The target is 6-carboxy-5,6,7,8-tetrahydropterin synthase from a Planctomycetota bacterium.

Target sequence: MVEIVHREEFSSAHRLVSASLTDEENRALYGPCYSLHGHNYAVEVTVRGPVRAETGMVMDLNRLMALMQEHIVSEVDHKYLNDDVPYLEGVITTAENLAIAFWRRLHPHIAAFEPCLLHRIRVYESRLNFADYHGPTAG

Starting minibinder sequence: GEFEVLIYDKKTKKFEKLILDEKELEKLIKEDFGKDDIEELLEKSYVQYKKYILILIKGDDKYF

Backbone model:
């Protein structure tokens, strides 16, 4: 089995807000992140599968790139995440939750490329840190 | 050093991204956002003037 990775970058504005908390509680919990600000994000998608004998590929990277553009990047790039992204409605837009949301968006489309599988979503809010999501726990 | 910012137009709901040195940022703030200096932007991470919001992109060398 071989893993292949494609990386995309996007820039978005957001604020961290919990709807279950008061203004004062949000300010205490999130500090400066409660104020409107932006990030230069990166998202890395890892797919895993056998190298196909007929093509020499796990999956066509051009297809992976196109799926990421259509289902992730175009919907978040140059957007206000709190209001302008329907599938993020009600989501506290941490790197962790973005990784989970992006997995949910992309997983059905990767499933069409059996036997390769979506393996990991990695979201960077900066070059210094990231969140990894490997999908829901399998039984 | 360098600053990266998003300019949001509230009327069109469109963003632009700019990369500016401090001098360019000071000029933008004074001429287009009606402020004397960049202190409010650095403190709050955004400033608003008329239909525009100028939003600071968080840098790599400092956690917000």
């Amino acid at each position: 089995m071989v893993e292949i990775v494609h990386r995309e970058e996007f820039s978005s504005a957001h604020r961290l807000v919990s709807a279950s908390l008061t203004d004062e509680e949000n300010r205490a919990l999130y500090g400066p992140c409660y104020s409107l600000h932006g990030h230069n994000y990166a998202v890395e998608v890892t797919v895993r599968g056998p190298v196909r004998a007929e093509t020499g590929m796990v999956m066509d990277l051009n297809r992976l790139m196109a799926l990421m553009q259509e289902h992730i990047v175009s919907e978040v790039d140059h957007k206000y995440l709190n209001d302008d992204v329907p599938y993020l409605e009600g989501v506290i837009t941490t790197a962790e939750n973005l990784a989970i949301a992006f997995w949910r968006r992309l997983h059905p489309h990767i499933a069409a490329f059996e036997p390769c599988l979506l393996h990991r979503i990695r979201v960077y809010e900066s070059r210094l840190n990231f969140a990894d999501y490997h999908g829901p726990t399998a039984g | 050093g360098e600053f990266e910012v998003l300019i949001y137009d509230k009327k069109t709901k469109k963003f632009e991204k700019l990369i500016l040195d401090e001098k360019e940022l000071e000029k933008l703030i004074k001429e287009d956002f009606g402020k004397d200096d960049i202190e409010e932007l650095l403190e709050k991470s955004y400033v608003q003037y008329k239909k525009y919001i100028l939003i600071l992109i968080k840098g790599d060398d400092k956690y917000f």

All structures and binding outcomes here are computed predictions, and none is measured.

The first step is the binder replacement Phe15→Lys, in strand 2, where the phenylalanine rests against the target's Ala13, His78, Lys79 and Tyr80. Predicted binding is greatly reduced, and the starting design remains the parent sequence. The variant cannot be placed reliably on the target. A likely difficulty is the new positive charge beside the target's Lys79.

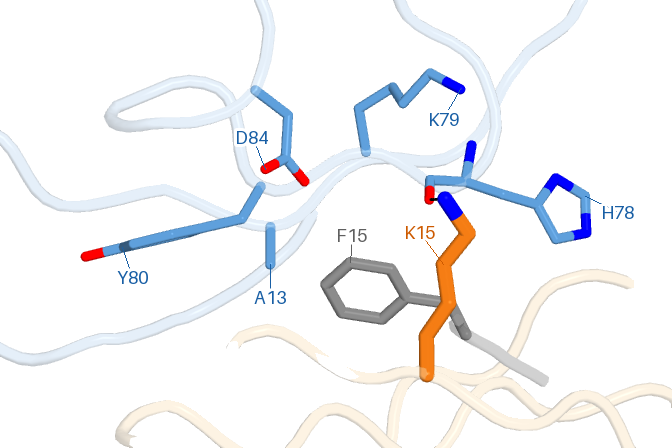
Phe15→Lys, with the old side chain in gray, the new one in orange, and the target's Ala13, His78, Lys79, Tyr80 and Asp84 in blue. These views use one predicted model apiece and draw its polar contacts as dashes; some don't hold up in repeat predictions, and the text doesn't count them.

Glu4→Arg changes a strand 1 residue that hydrogen-bonds to the target's Asn40. This sharply reduces predicted binding, so Glu4 stays. No dependable bound arrangement emerges. Glutamate accepts hydrogen bonds while the longer, oppositely charged arginine donates them, which may make it a poor substitute here.

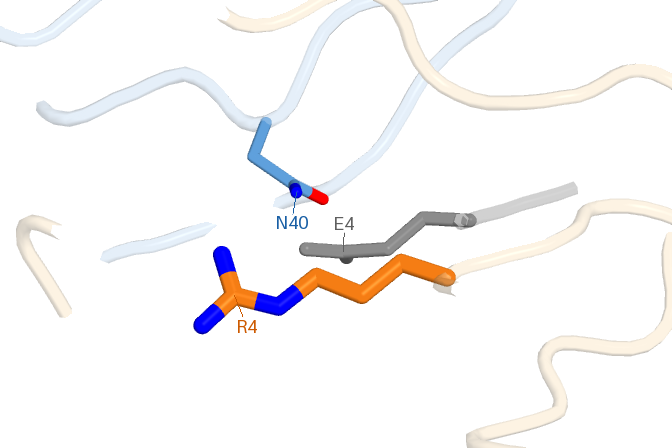
Glu4→Arg beside the target's Asn40.

At the binder's C-terminus, Phe64→Arg replaces a ring lying against the target's Cys33. Predicted binding is improved, and the variant becomes the parent sequence. Arg64 still touches Cys33, and adds salt bridges to the target's Glu96 and Glu125 and backbone hydrogen bonds to its His14 and His37. The binder's Tyr63 settles against the target's Pro32 and His37, while its Asp60 lets go of the target's Arg127. The gain probably comes from pairing a positive side chain with an acidic site.

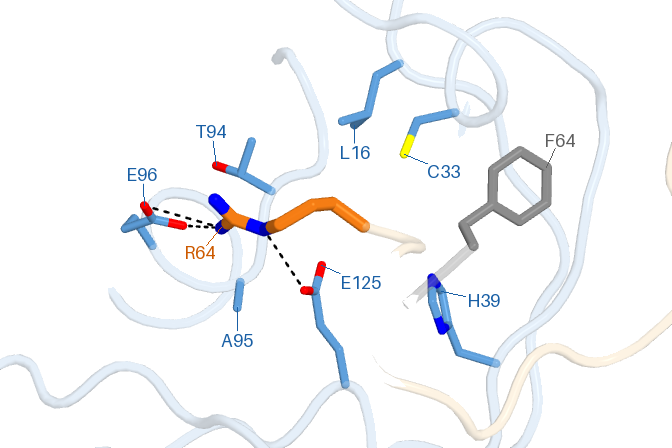
Phe64→Arg near the target's Cys33, Glu96 and Glu125, with the old binder laid onto the new pose.

The next step, Ser45→Arg, alters a loop residue that sits against the target's His37. Predicted binding is greatly reduced, and serine is retained. With no trustworthy model of the complex, one can only infer that a long side chain fits poorly here.

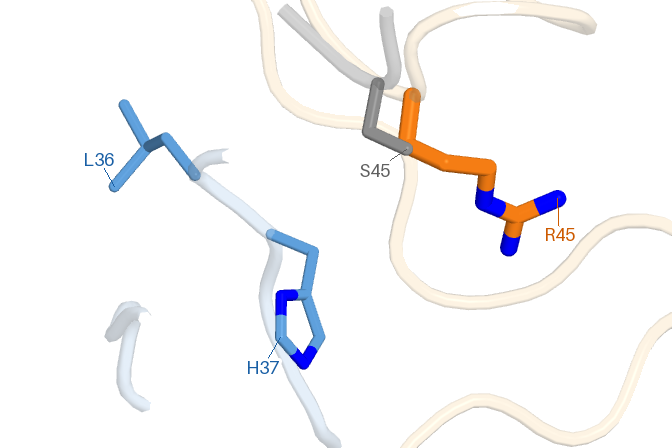
Ser45→Arg with the target's Leu36 and His37.

In the binder's C-terminal loop, Asp60→Ile replaces a residue that now only grazes the target's Leu128. The result is a large reduction in predicted binding, and Asp60 stays. Isoleucine just brushes the target's Ser126 and Arg127. Such faint contacts do not explain the loss.

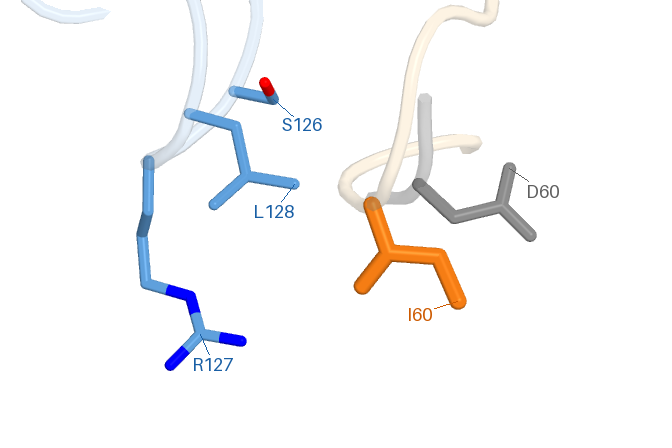
Asp60→Ile near the target's Ser126, Arg127 and Leu128.

Phe15→Thr puts a small polar residue in place of the ring that meets the target's Ala13, His78, Lys79 and Tyr80. Predicted binding is essentially unchanged, so the parent sequence keeps phenylalanine. Threonine contacts only His78, packing against it and hydrogen-bonding to its backbone. The binder's Tyr8 gains contacts with the target's Tyr80 and Asp84, and its Arg64 presses against the target's Glu125. These additions may offset the lost ring.

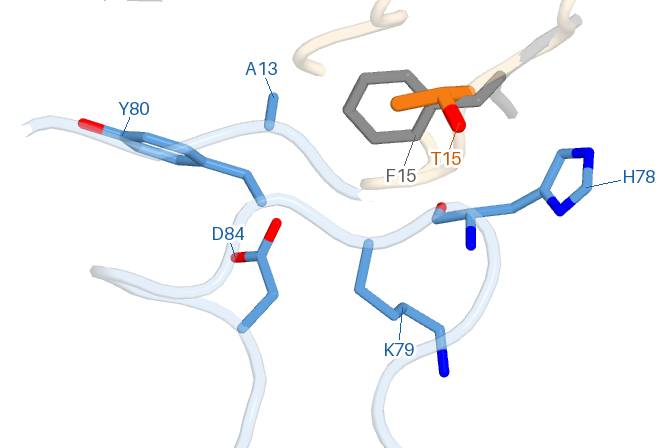
Phe15→Thr among the target's Ala13, His78, Lys79, Tyr80 and Asp84.

Arg64→Val replaces the terminal residue that touches the target's Cys33, bonds to its His14 and His37, and pairs with its Glu96 and Glu125. Predicted binding is reduced, and arginine is kept. Valine finds no lasting contact, and the binder's Tyr63 leaves the target's Pro32 and His37, although its Asp60 regains a salt bridge to the target's Arg127. This suggests that arginine anchors the tail in a way a short nonpolar side chain cannot.

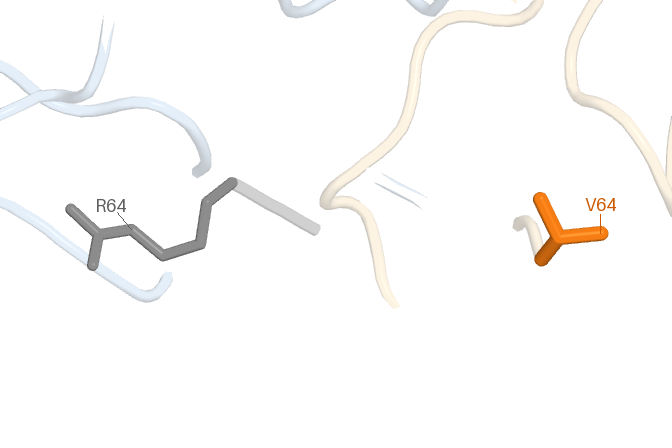
Arg64→Val, with the old binder laid onto the new pose and no target residue close enough to draw.

In strand 3, Tyr46→Glu exchanges a ring that leans on the target's Leu36 for an acid. This step reduces predicted binding and is not carried forward. Glutamate still touches Leu36, and the binder's Arg64 gains packing on the target's Glu125, but its Lys44 loses a backbone hydrogen bond to the target's Ser35. A carboxylate is probably a poorer neighbor for leucine than an aromatic ring is.

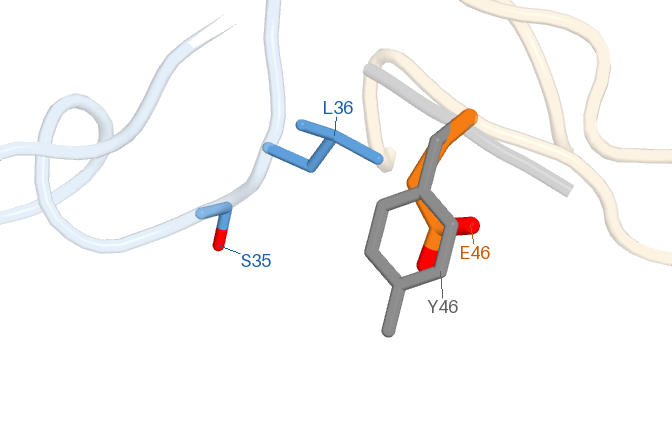
Tyr46→Glu beside the target's Ser35 and Leu36.

Phe15→Met introduces a flexible, nonpolar chain where the ring contacts the target's Ala13, His78, Lys79 and Tyr80. Predicted binding is improved, and Met15 joins Arg64 in the parent sequence. Methionine gives up Ala13 but keeps the other contacts. The binder's Tyr8 now lies against the target's Tyr80 and hydrogen-bonds to its Asp84, which the binder's Lys13 also reaches. Methionine may let these neighbors approach, as threonine does for Tyr8, while preserving more packing and avoiding lysine's charge.

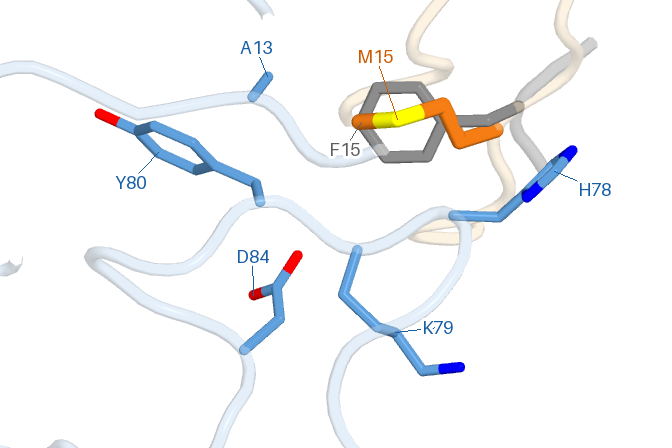
Phe15→Met among the target's Ala13, His78, Lys79, Tyr80 and Asp84.

Lys58→Ile alters a loop residue whose backbone hydrogen-bonds to that of the target's Gly38. Predicted binding is about the same, and lysine remains. Isoleucine preserves the bond and touches the target's His37, while the binder's Asp60 picks up the target's Arg127 and Leu128. The main chain seems to matter more here than the side chain, and extra contacts need not bring a gain.

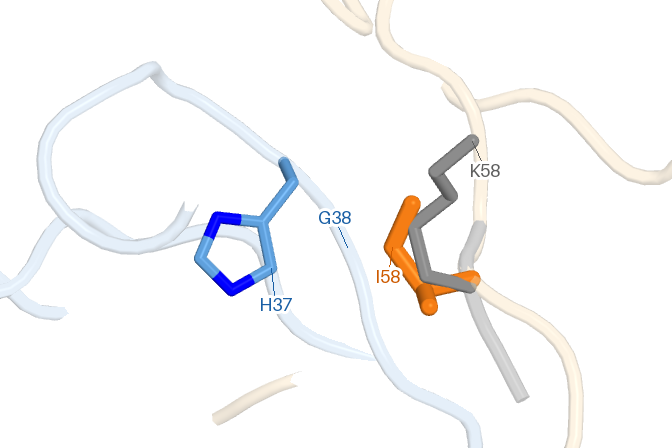
Lys58→Ile with the target's His37 and Gly38.

Ser45→Glu replaces the loop serine, which in the current parent sequence hydrogen-bonds to the backbone of the target's Leu36. Predicted binding is reduced, so serine stays. Glutamate only skims the target's Leu36 and His37. Farther away, the binder's Tyr63 loses its packing, and its Arg64 loses the salt bridge to the target's Glu125. Since long side chains of either charge fare poorly, this position probably needs a small one.

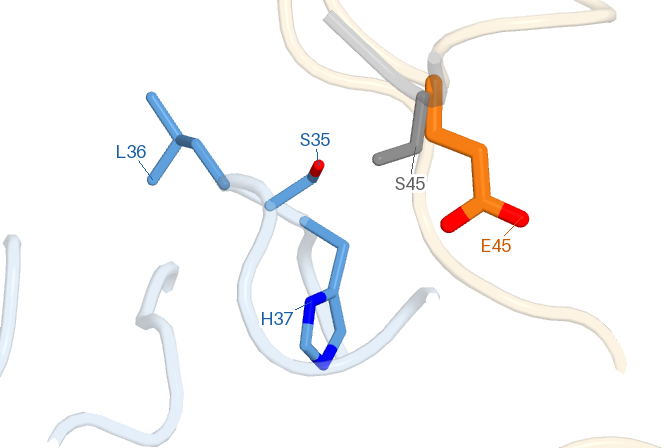
Ser45→Glu near the target's Ser35, Leu36 and His37.

Asp9→Asn removes a charge from a strand 1 residue with no persistent target contact. This leaves predicted binding effectively unchanged, and the replacement is not adopted. Asparagine also stays clear of the target, which likely explains the indifference.

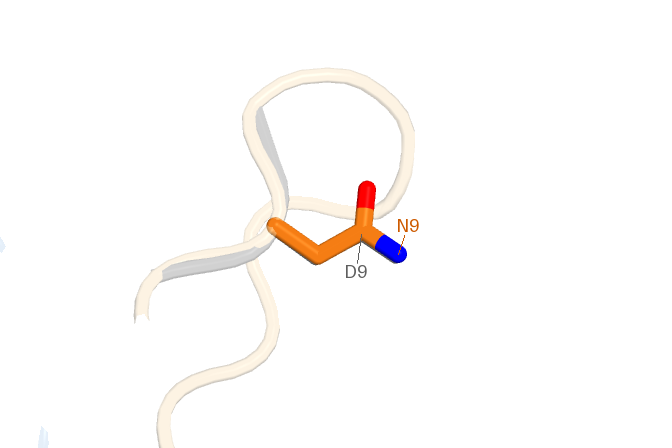
Asp9→Asn, with no target residue close enough to draw.

In the tail, Tyr63→His changes the ring resting on the target's Pro32 and His37. Predicted binding holds steady, and the parent sequence keeps tyrosine. Histidine meets the same residues, although the binder's Ser45 loses its hydrogen bond to the target's Leu36. Either flat ring apparently serves.

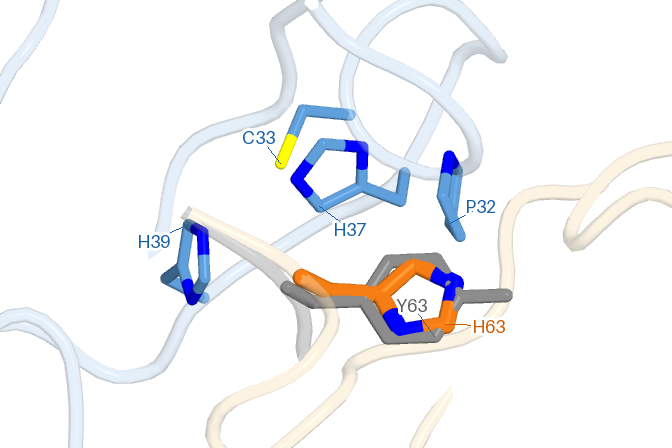
Tyr63→His with the target's Pro32, Cys33, His37 and His39.

Leu6→Lys places a charge in strand 1, where leucine nestles against the target's Ser12 and Ala13. Predicted binding is reduced, and Leu6 is retained. Lysine lies along the target's Ser11 and Ser12 and hydrogen-bonds to its Ser11 and His78. However, the binder's Lys17 loses its bonds to the target's Ser11 and Asn40, and the binder's Ile57 also leaves Asn40. The new polar contacts seem to displace existing ones while sacrificing nonpolar contact with Ala13.

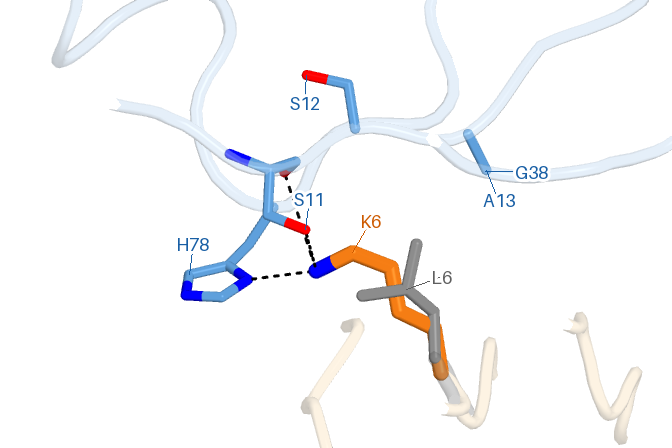
Leu6→Lys among the target's Ser11, Ser12, Ala13, Gly38 and His78.

Lys62→Gln neutralizes a tail residue in glancing contact with the target's Cys33. There is no appreciable change in predicted binding, so lysine stays. Glutamine has no stable partner. The binder's Asp60 gains contacts with the target's Arg127 and Leu128, while its Ser45 loses the bond to the target's Leu36. Side chain 62 probably contributes little.

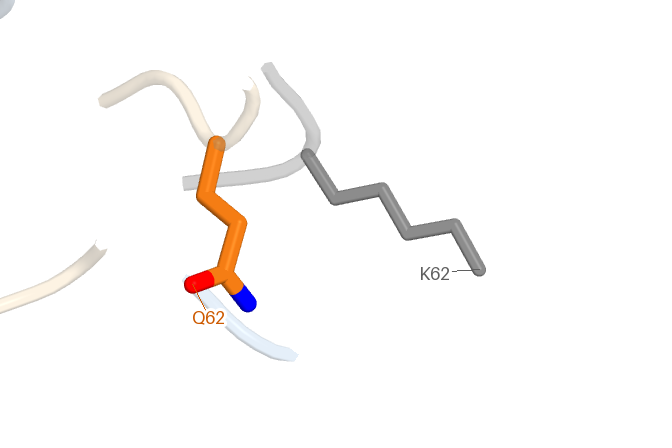
Lys62→Gln, with no target residue near enough to show.

In helix 2, Lys44→Met changes a residue that hydrogen-bonds through its backbone to the target's Ser35. Predicted binding is practically unchanged, and the parent sequence stands. Methionine makes the same bond, as expected for an interaction that does not use the side chain.

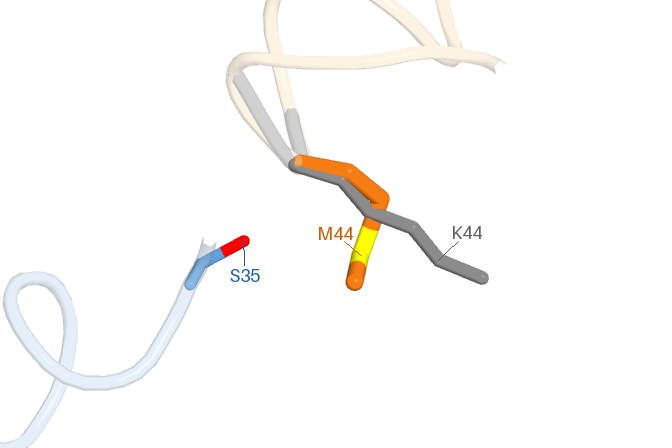
Lys44→Met beside the target's Ser35.

Ile53→Glu puts an acid into strand 4, where isoleucine touches the target's Leu36. Predicted binding stays about level, and isoleucine is kept. Glutamate maintains the contact, perhaps through its methylene groups. The contacts do not clearly explain why an acid beside Leu36 is tolerated here but not at binder position 46.

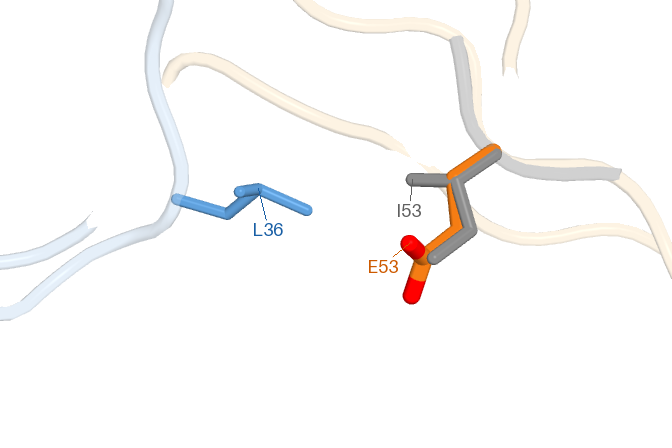
Ile53→Glu beside the target's Leu36.

Also in strand 4, Leu56→Gln changes a residue that pairs backbone to backbone with the target's Gly38. Predicted binding is greatly reduced, and leucine stays. The backbone bond disappears, glutamine merely grazes the target's Asn40, and the binder's Tyr8 and Lys13 lose their hold on the target's Asp84. Leucine may help position the strand, so a side chain can matter even when the target contact runs through the backbone.

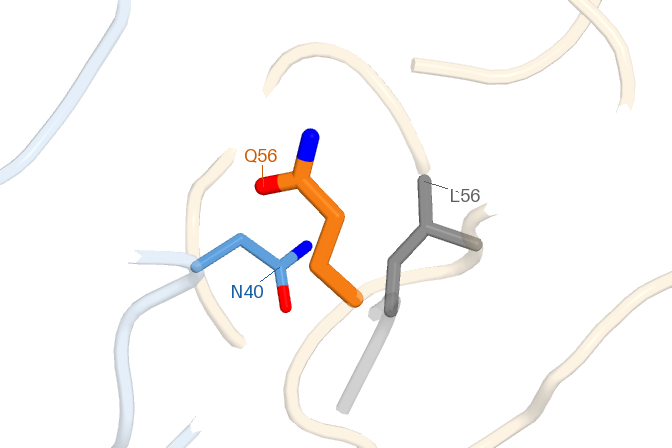
Leu56→Gln near the target's Asn40, with the old binder laid onto the new pose.

The best design overall carries Phe64→Arg and Phe15→Met, and its predicted binding is greatly improved over the start, with a confidently modelled interface.

Final sequence: GEFEVLIYDKKTKKMEKLILDEKELEKLIKEDFGKDDIEELLEKSYVQYKKYILILIKGDDKYR

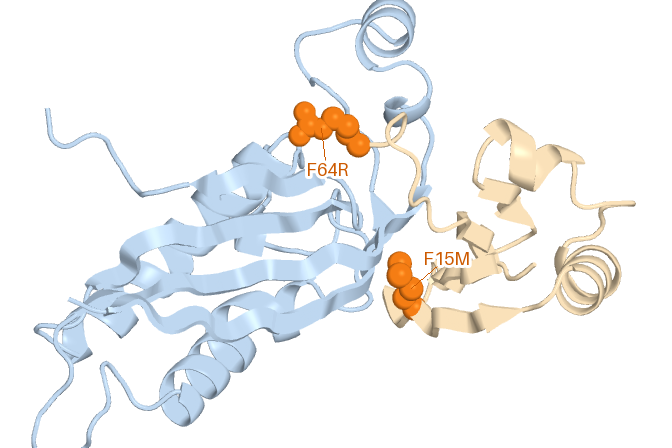
The final complex, with the target in pale blue, the binder in pale orange, and the side chains from Phe15→Met and Phe64→Arg as orange spheres.

For this target, the predictions favor a binder whose backbone at positions 56 and 58 pairs with the target's Gly38, with leucine kept at 56. Around this pairing they favor nonpolar contact, with the binder's Leu6 on the target's Ser12 and Ala13 and its Tyr46 on the target's Leu36. The binder's Ile55 and Ile57 also pack here, though neither is tested. At binder position 64, arginine is preferred, reaching the target's Glu96 and Glu125 while a ring at 63 covers the target's Pro32 and His37. At binder position 15, flexible, uncharged methionine does best of the residues tried against the target's His78, Lys79 and Tyr80.

The predictions also favor keeping the binder's Glu4, its Asp60 and its small Ser45. They disfavor lysine at 6 or 15, arginine at 4, long charged side chains at 45, glutamate at 46, glutamine at 56, isoleucine at 60 and the nonpolar residues tried at 64. Binder positions 9, 44, 53, 58 and 62 each tolerate the replacement tried and appear to offer more freedom.